# Nanobody side chains against an Hpt domain-containing protein

A helical surface that mixes charged and nonpolar side chains poses a chemical problem: a binder must cover the nonpolar groups while compensating any charges it strips of water. Here that surface belonged to an Hpt domain-containing protein from Zoogloea, and the binder was a nanobody.

Target sequence: MIHWQDLESRYAGKPEFIRKLLGVFVNSQTPTVDELRVMAADGDTENLARLAHSLKGSAGNIMARDLMGLALETEHAARDKLPEAMGLACDLADGLNATLAEIAERLKA

Starting nanobody: QLQLVESGGGLVQAGGSMRLSCAASRNIDIAYMGWHRQAPGKQRELVAKINVFGIKYADSVKGRFTISRDNTKNTVYLQMNSLKVEDTAVYYCAAIDVVEFEYYWGQGTQVTVSS

Backbone model:
């Protein structure tokens, strides 16, 4: 999910800043997992598009490129009210949860 | 700006096969590639895609269609076997690149399956 070499290259010599950046992401985005699933269950395409757009930006801050791709896929489907939008919201929630797990494992080291 | 160019569409008899191609205009990393289709009077639907979770197919095409990609040619393919009249649609290629994080559509290619 996260391109670790790109993240570490961008902030070379600043491992404490990287840990803080990851911590901010975890703190701000942990509630978003369930939020995405609730929007999928409710069929709330307008708020889904906004949340996916916001998550794309936050994912970019930590080089979570795969998550950015899922977020953009979801945003587009939601804006166009495509039938796959709600399934994509669940995929995005799963991808975010996997990203959060990846960060937790990295921070144990 | 990334452009996607579909090719390979046309007329085919039911039970036949066809391969669609979608070529990207430049060499870039791609986070998502997929095929969608729209039949007359119907909403656009996903047919097949490749993303971080791997390959996914619509239920209506499983076992008949195969998506693949050739990174050396920046091209995604849709191999369509055992074609049915209900597969008649305009087929669109879609992609998301990892550099600009923009969603791109091709212009579409018509596939017509005759009985």

All structures and outcomes below were predicted by computation, and none was verified by experiment. Residues are numbered sequentially along each chain, not by an antibody scheme. Every change was made in the binder, and each mutant was built on and compared with the current lead, the best design up to that point.

## p.Tyr103Arg

Binder Tyr103, in CDR3, rested against target His76. In the prediction, p.Tyr103Arg appeared detrimental to binding, and the starting design remained the current lead. The mutant could not be placed reliably on the target. A flexible, charged side chain was probably a poor substitute for a flat ring against histidine.

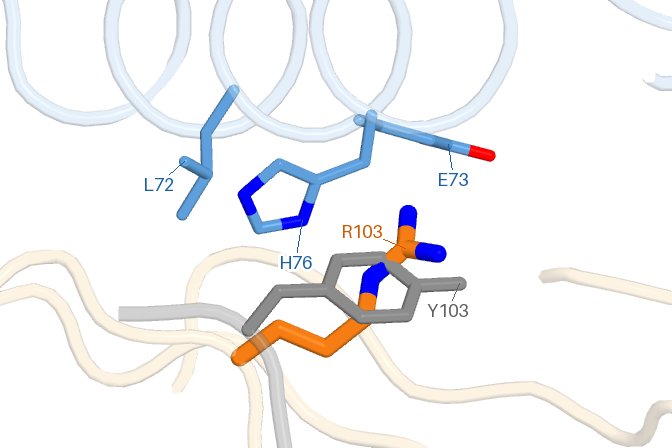
Binder p.Tyr103Arg, with the old side chain gray, the new one orange, and target Leu72, Glu73 and His76 blue. Here and below, any dashes link polar atoms that lie close in one sampled model; some don't hold up in repeat predictions, and the text doesn't count them.

## p.Tyr32Gln and p.Phe101Leu

Binder Tyr32, in CDR1, lay against target Glu73, while Phe101, in CDR3, covered target Arg65, Met68 and Gly69. Under p.Tyr32Gln and p.Phe101Leu, the modelled interface became far stronger, and this mutant became the current lead.

Gln32 hydrogen-bonded to target Glu73, and Leu101 kept the Met68 contact. In the framework, Gln43 gained a hydrogen bond to the backbone of target Asp80, and Leu46 engaged target Glu84, although CDR2 lost some contacts. An amide plausibly suited the carboxylate, and leucine the methionine, but neither change could be credited alone.

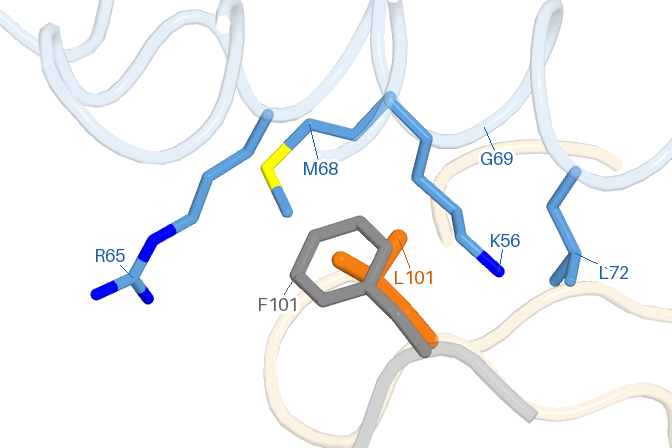
Binder p.Phe101Leu beside target Lys56, Arg65, Met68, Gly69 and Leu72.

## p.Ile96Asn

Ile96, in CDR3, sat over target Gly69. When p.Ile96Asn was introduced, predicted binding weakened sharply, and the change was dropped. No dependable binding geometry emerged. Glycine leaves the helix surface exposed, and a branched hydrocarbon probably covered it better than a polar amide.

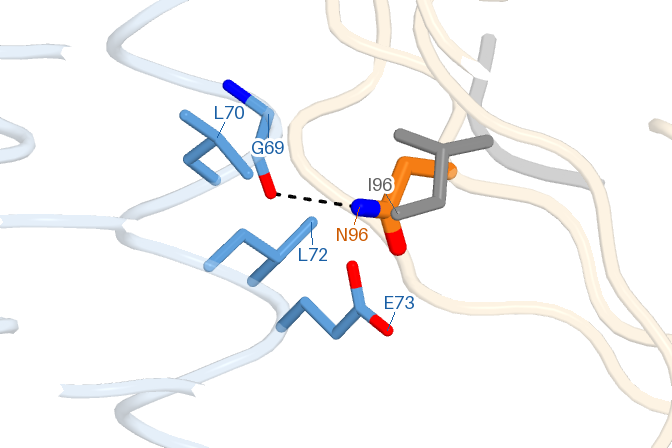
Binder p.Ile96Asn beside target Gly69, Leu70, Leu72 and Glu73.

## p.Val52Ile

Val52, in CDR2, leaned on target Asp66. With p.Val52Ile, the nanobody was expected to bind more loosely, so valine stayed. Ile52 still met Asp66, but neighbouring binder Phe53 lost contact with target Leu67, suggesting that the extra carbon disturbed the ring's seating.

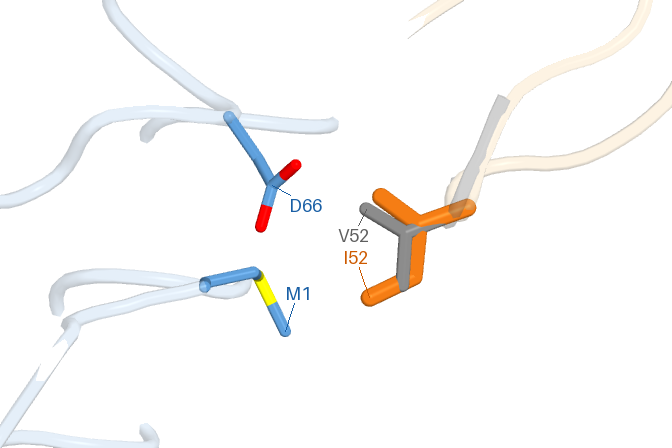
Binder p.Val52Ile beside target Met1 and Asp66.

## p.Val98Arg

Val98, in CDR3, only grazed target Arg65 and Asp66. According to the prediction, p.Val98Arg bound about as well as the current lead, and it was not kept. Arg98 lay against both residues and formed a salt bridge with Asp66. Desolvation, or repulsion from Arg65, may have cancelled the benefit.

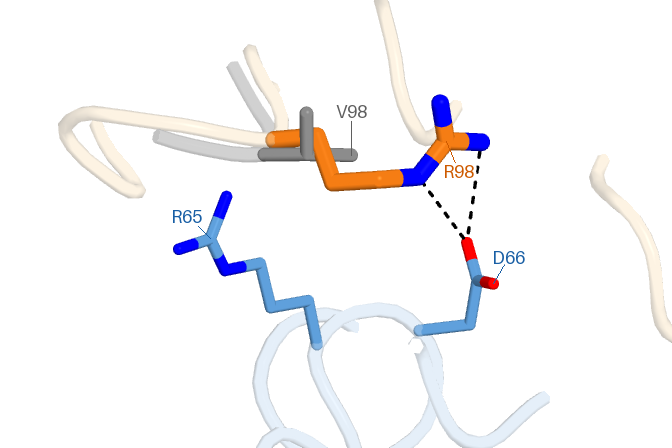
Binder p.Val98Arg beside target Arg65 and Asp66.

## p.Phe53Ala and p.Leu101Ala

Phe53, in CDR2, nestled among target Met1, Asp66, Leu67, Leu70 and Gly95, and binder Leu101 touched target Met68. Together, p.Phe53Ala and p.Leu101Ala appeared highly detrimental to computed binding and were discarded. The mutant's placement was uncertain. Both truncations removed nonpolar surface, the likely cause, though their shares could not be separated.

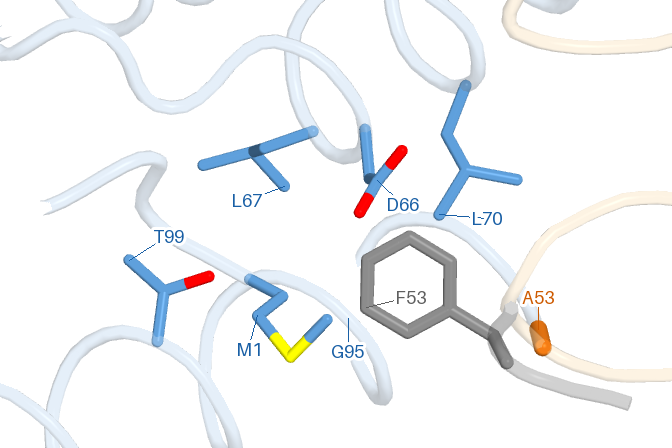
Binder p.Phe53Ala beside target Met1, Asp66, Leu67, Leu70, Gly95 and Thr99.

## p.Val99Gly

Val99, in CDR3, brushed target Arg65. Under p.Val99Gly, the predicted interface became weaker, so valine was retained. Gly99 made no lasting contact, and although its loop neighbours gained some, framework contacts with target Asp80 and Glu84 disappeared. Glycine's flexibility may have loosened the loop and shifted the nanobody.

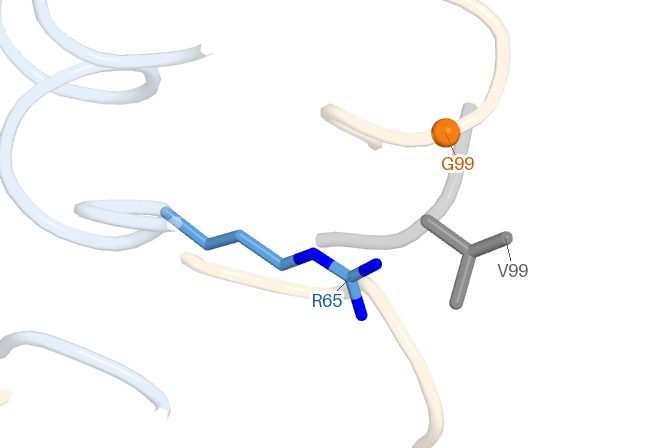
Binder p.Val99Gly beside target Arg65.

## p.Ala31Lys

Ala31, in CDR1, scarcely reached target Asp66. When p.Ala31Lys was introduced, modelled binding weakened, and the current lead stood. Lys31 remained just as marginal and formed no salt bridge. Binder Ile96 and Leu101 actually gained contacts, so the contacts did not explain the loss.

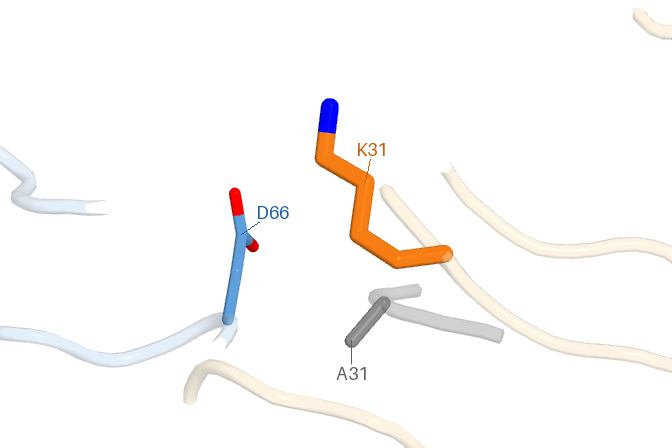
Binder p.Ala31Lys beside target Asp66.

## p.Phe53Gly

Binder Phe53 occupied the patch formed by target Met1, Asp66, Leu67, Leu70 and Gly95. With p.Phe53Gly, the nanobody was predicted to bind far more loosely, and the change was rejected. No trustworthy arrangement of the complex remained. This single change supported the ring's role as a hydrophobic anchor, although glycine may also have loosened CDR2.

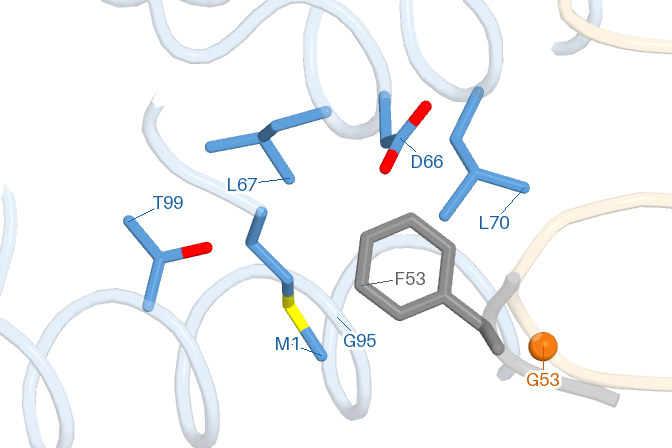
Binder p.Phe53Gly beside target Met1, Asp66, Leu67, Leu70, Gly95 and Thr99.

## p.Lys56Asp and p.Glu102Ile

Binder Lys56, in CDR2, touched target Leu88 and formed a salt bridge with Asp91, while Glu102, in CDR3, skimmed target Leu72. According to the prediction, the mutant carrying p.Lys56Asp and p.Glu102Ile bound far worse than the current lead, and neither change was kept. Asp56 put a negative charge near target Asp91, whereas Ile102 remained peripheral. Trading attraction for repulsion was the likelier cause, though it was not tested alone.

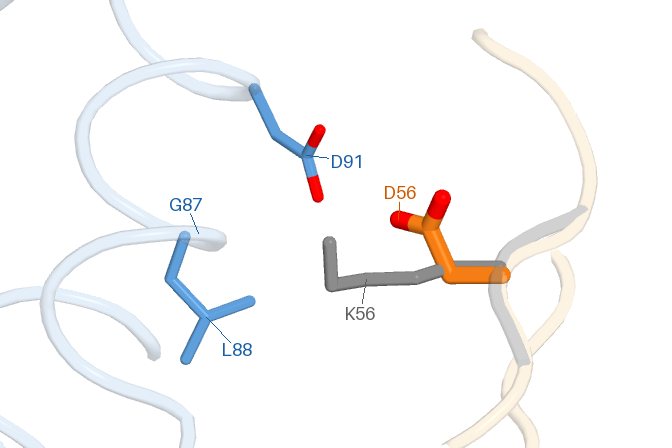
Binder p.Lys56Asp beside target Gly87, Leu88 and Asp91.

## p.Gln32Phe

Binder Gln32 donated a hydrogen bond to target Glu73. The change p.Gln32Phe appeared detrimental to predicted binding, so glutamine stayed. Phe32 rested on Glu73 without that bond, and binder Lys56 lost target Leu88, though salt bridges formed elsewhere. This position seemed to prefer an amide to a ring, consistent with the earlier replacement of tyrosine.

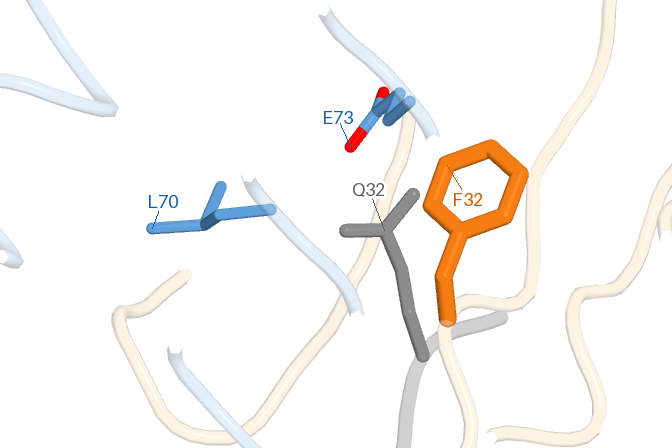
Binder p.Gln32Phe beside target Leu70 and Glu73.

## p.Leu101Tyr

Binder Leu101 lay against target Met68. Under p.Leu101Tyr, the computed interface became weaker, and leucine was retained. Tyr101 still touched Met68, but binder Phe53 and Lys56 lost target Leu67 and Leu88, respectively. The bulkier ring may have tilted the nanobody enough to disturb CDR2.

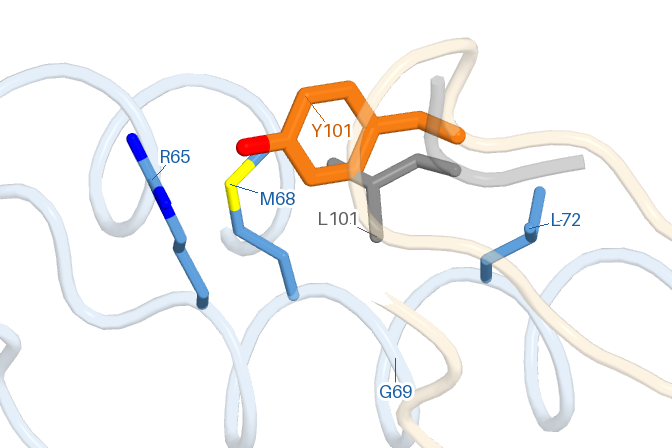
Binder p.Leu101Tyr beside target Arg65, Met68, Gly69 and Leu72.

## p.Glu102Phe

Binder Glu102 made only glancing contact with target Leu72. When p.Glu102Phe was introduced, predicted binding stayed about the same, and the current lead stood. Phe102 engaged Leu72 no further. Such tolerance suggested that p.Lys56Asp had caused the loss seen when it was paired with p.Glu102Ile.

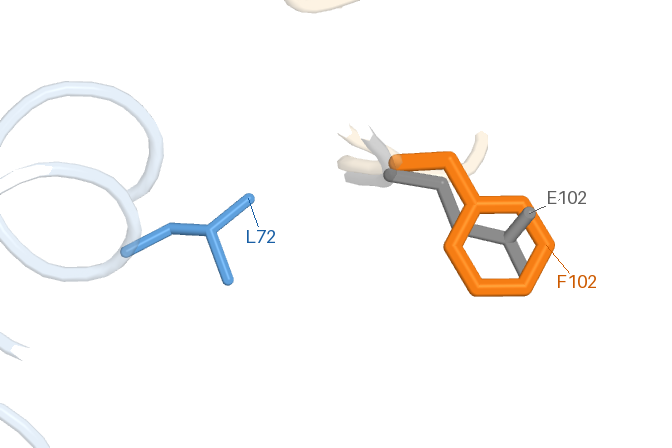
Binder p.Glu102Phe beside target Leu72.

## p.Lys56Arg

Binder Lys56 lay along target Leu88 and paired with Asp91. With p.Lys56Arg, the nanobody was expected to bind more tightly, and this mutant became the current lead.

Arg56 kept the salt bridge, exchanged the Leu88 contact for target Gly87, and hydrogen-bonded to that glycine's backbone. Binder Lys49 also gained a salt bridge with Asp91. Arginine's broad guanidinium group probably helped by preserving the positive charge while offering hydrogen bonds in more directions.

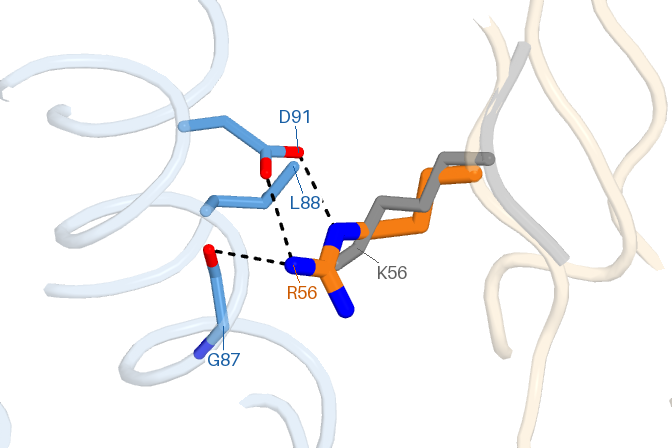
Binder p.Lys56Arg beside target Gly87, Leu88 and Asp91.

## p.Ala31Lys in the Arg56 background

Binder Ala31 still hardly touched target Asp66. According to the prediction, p.Ala31Lys bound far worse than the current lead, and it was again discarded. Lys31 merely grazed Asp66, and the contacts offered no explanation. In neither background did a nearby opposite charge guarantee a salt bridge.

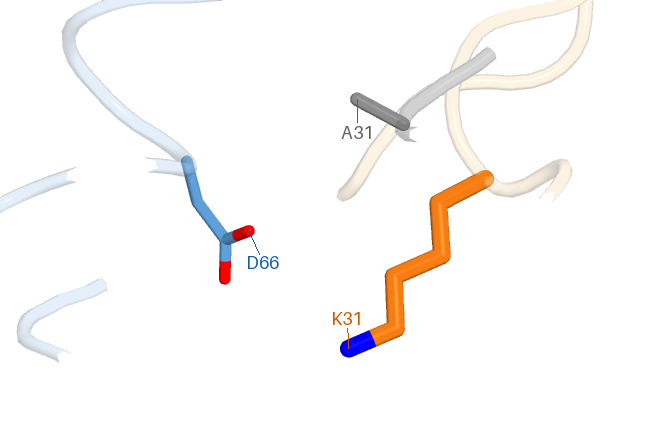
Binder p.Ala31Lys beside target Asp66, with the old binder superimposed on the new pose.

## p.Lys49Asn and p.Asn51Trp

In CDR2, Lys49 formed salt bridges with target Glu73 and Asp91, while Asn51 brushed target Leu70. Together, p.Lys49Asn and p.Asn51Trp appeared severely detrimental to modelled binding and were dropped.

Asn49 hydrogen-bonded to Glu73, but the salt bridges were gone. Trp51 pressed against target Leu70 and Asp91, while binder Phe53 lost target Leu67, and framework hydrogen bonds to target Asp80 and Glu84 broke. Lost charge, added bulk or both could have been responsible.

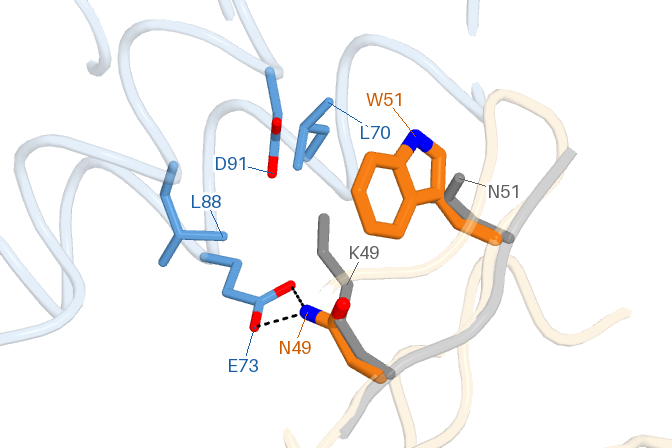
Binder p.Lys49Asn and p.Asn51Trp beside target Leu70, Glu73, Leu88 and Asp91.

## p.Ile30Asn

Ile30, in CDR1, had no persistent contact with the target. Under p.Ile30Asn, the predicted interface became stronger, and this mutant became the current lead.

Asn30 only skimmed target His3. Binder Gln32, however, traded its bond to target Glu73 for hydrogen bonds to the backbone of Asp66 and Leu70, and settled against Gly69. Binder Ile96 lost target Gly69, and binder Tyr103 lost target Glu73. The benefit was probably indirect, arising from a reshaped CDR1.

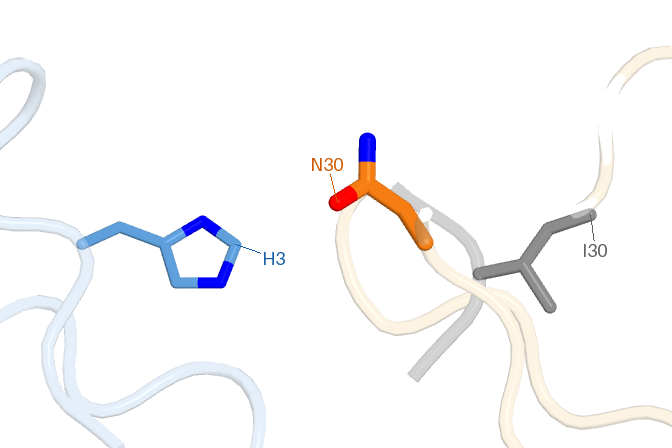
Binder p.Ile30Asn beside target His3.

## p.Asn51Asp and p.Val98Ile

Binder Asn51 lightly touched target Leu70, and binder Val98 now rested on target Arg65 and Asp66. When p.Asn51Asp and p.Val98Ile were introduced, computed binding stayed about the same, and neither was kept. Ile98 preserved valine's contacts, while Asp51 sat near the like-charged target Glu73. New contacts from binder Tyr103 to target Leu72 and Glu73 may have offset any repulsion.

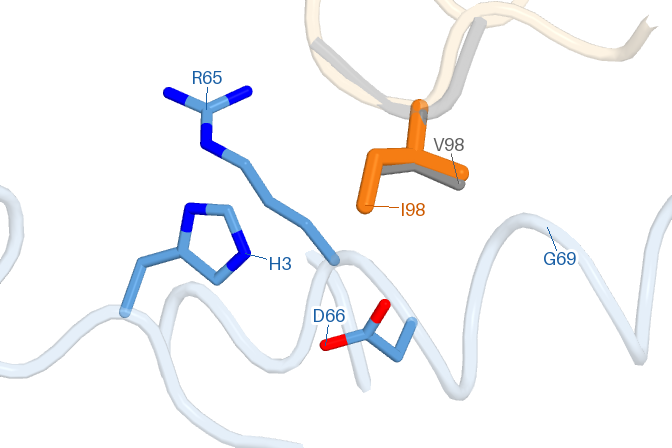
Binder p.Val98Ile in the double mutant, beside target His3, Arg65, Asp66 and Gly69.

## p.Val98Ile alone

Binder Val98 contacted target Arg65 and Asp66. With p.Val98Ile alone, the nanobody was predicted to bind much like the current lead, which was retained. Ile98 touched the same residues, so the extra carbon apparently added little. By inference, p.Asn51Asp had also been roughly neutral.

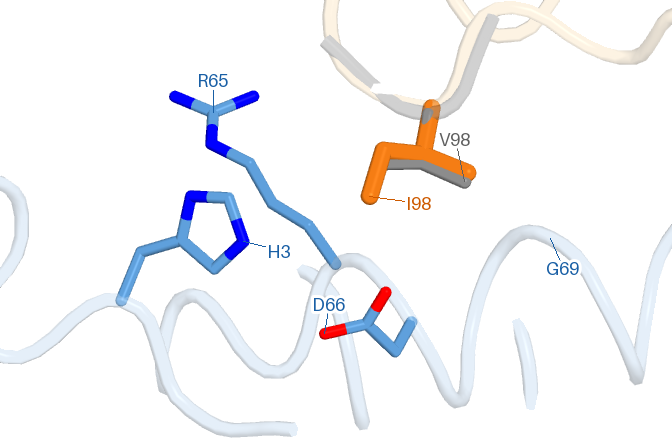
Binder p.Val98Ile beside target His3, Arg65, Asp66 and Gly69.

## The final design

The best design in the series carried p.Ile30Asn, p.Tyr32Gln, p.Lys56Arg and p.Phe101Leu. Its predicted binding was far better than that of the starting nanobody, and its interface was modelled with confidence.

Final sequence: QLQLVESGGGLVQAGGSMRLSCAASRNIDNAQMGWHRQAPGKQRELVAKINVFGIRYADSVKGRFTISRDNTKNTVYLQMNSLKVEDTAVYYCAAIDVVELEYYWGQGTQVTVSS

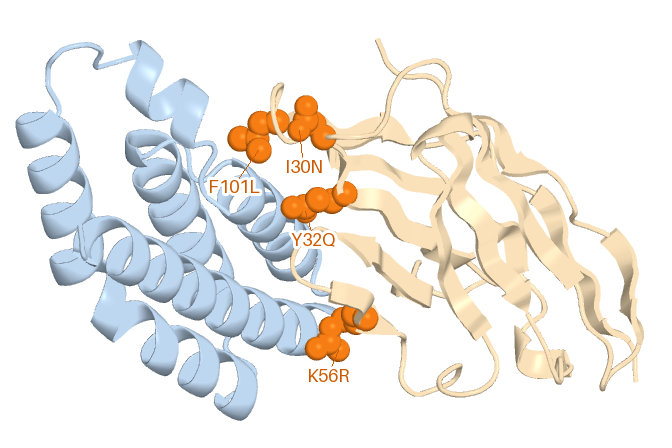
The final complex, with the target pale blue, the binder pale orange, and side chains that differ from the start as orange spheres.

## What this target wanted from a binder

The predictions favored nonpolar cover along the target's helical face: binder Phe53 in the patch around target Leu67 and Leu70, Ile96 near target Gly69 and Glu73, Leu101 on target Met68, and Tyr103 against target His76. They also favored positive charge facing target Glu73 and Asp91, supplied by binder Arg56 and probably Lys49, which was never changed alone.

In CDR1, amides were preferred at positions 30 and 32. Framework Gln43 and Leu46 extended the modelled interface to target Asp80, Lys81 and Glu84. Binder positions 98 and 102 tolerated the single changes tried, without benefit.

The predictions argued against stripping the ring from binder position 53, placing asparagine at 96 or arginine at 103, enlarging Val52 or Leu101, and using lysine at 31, phenylalanine at 32 or glycine at 99. An acid at binder position 56 and the Asn49 and Trp51 pair also looked best avoided, though that evidence came from double mutants.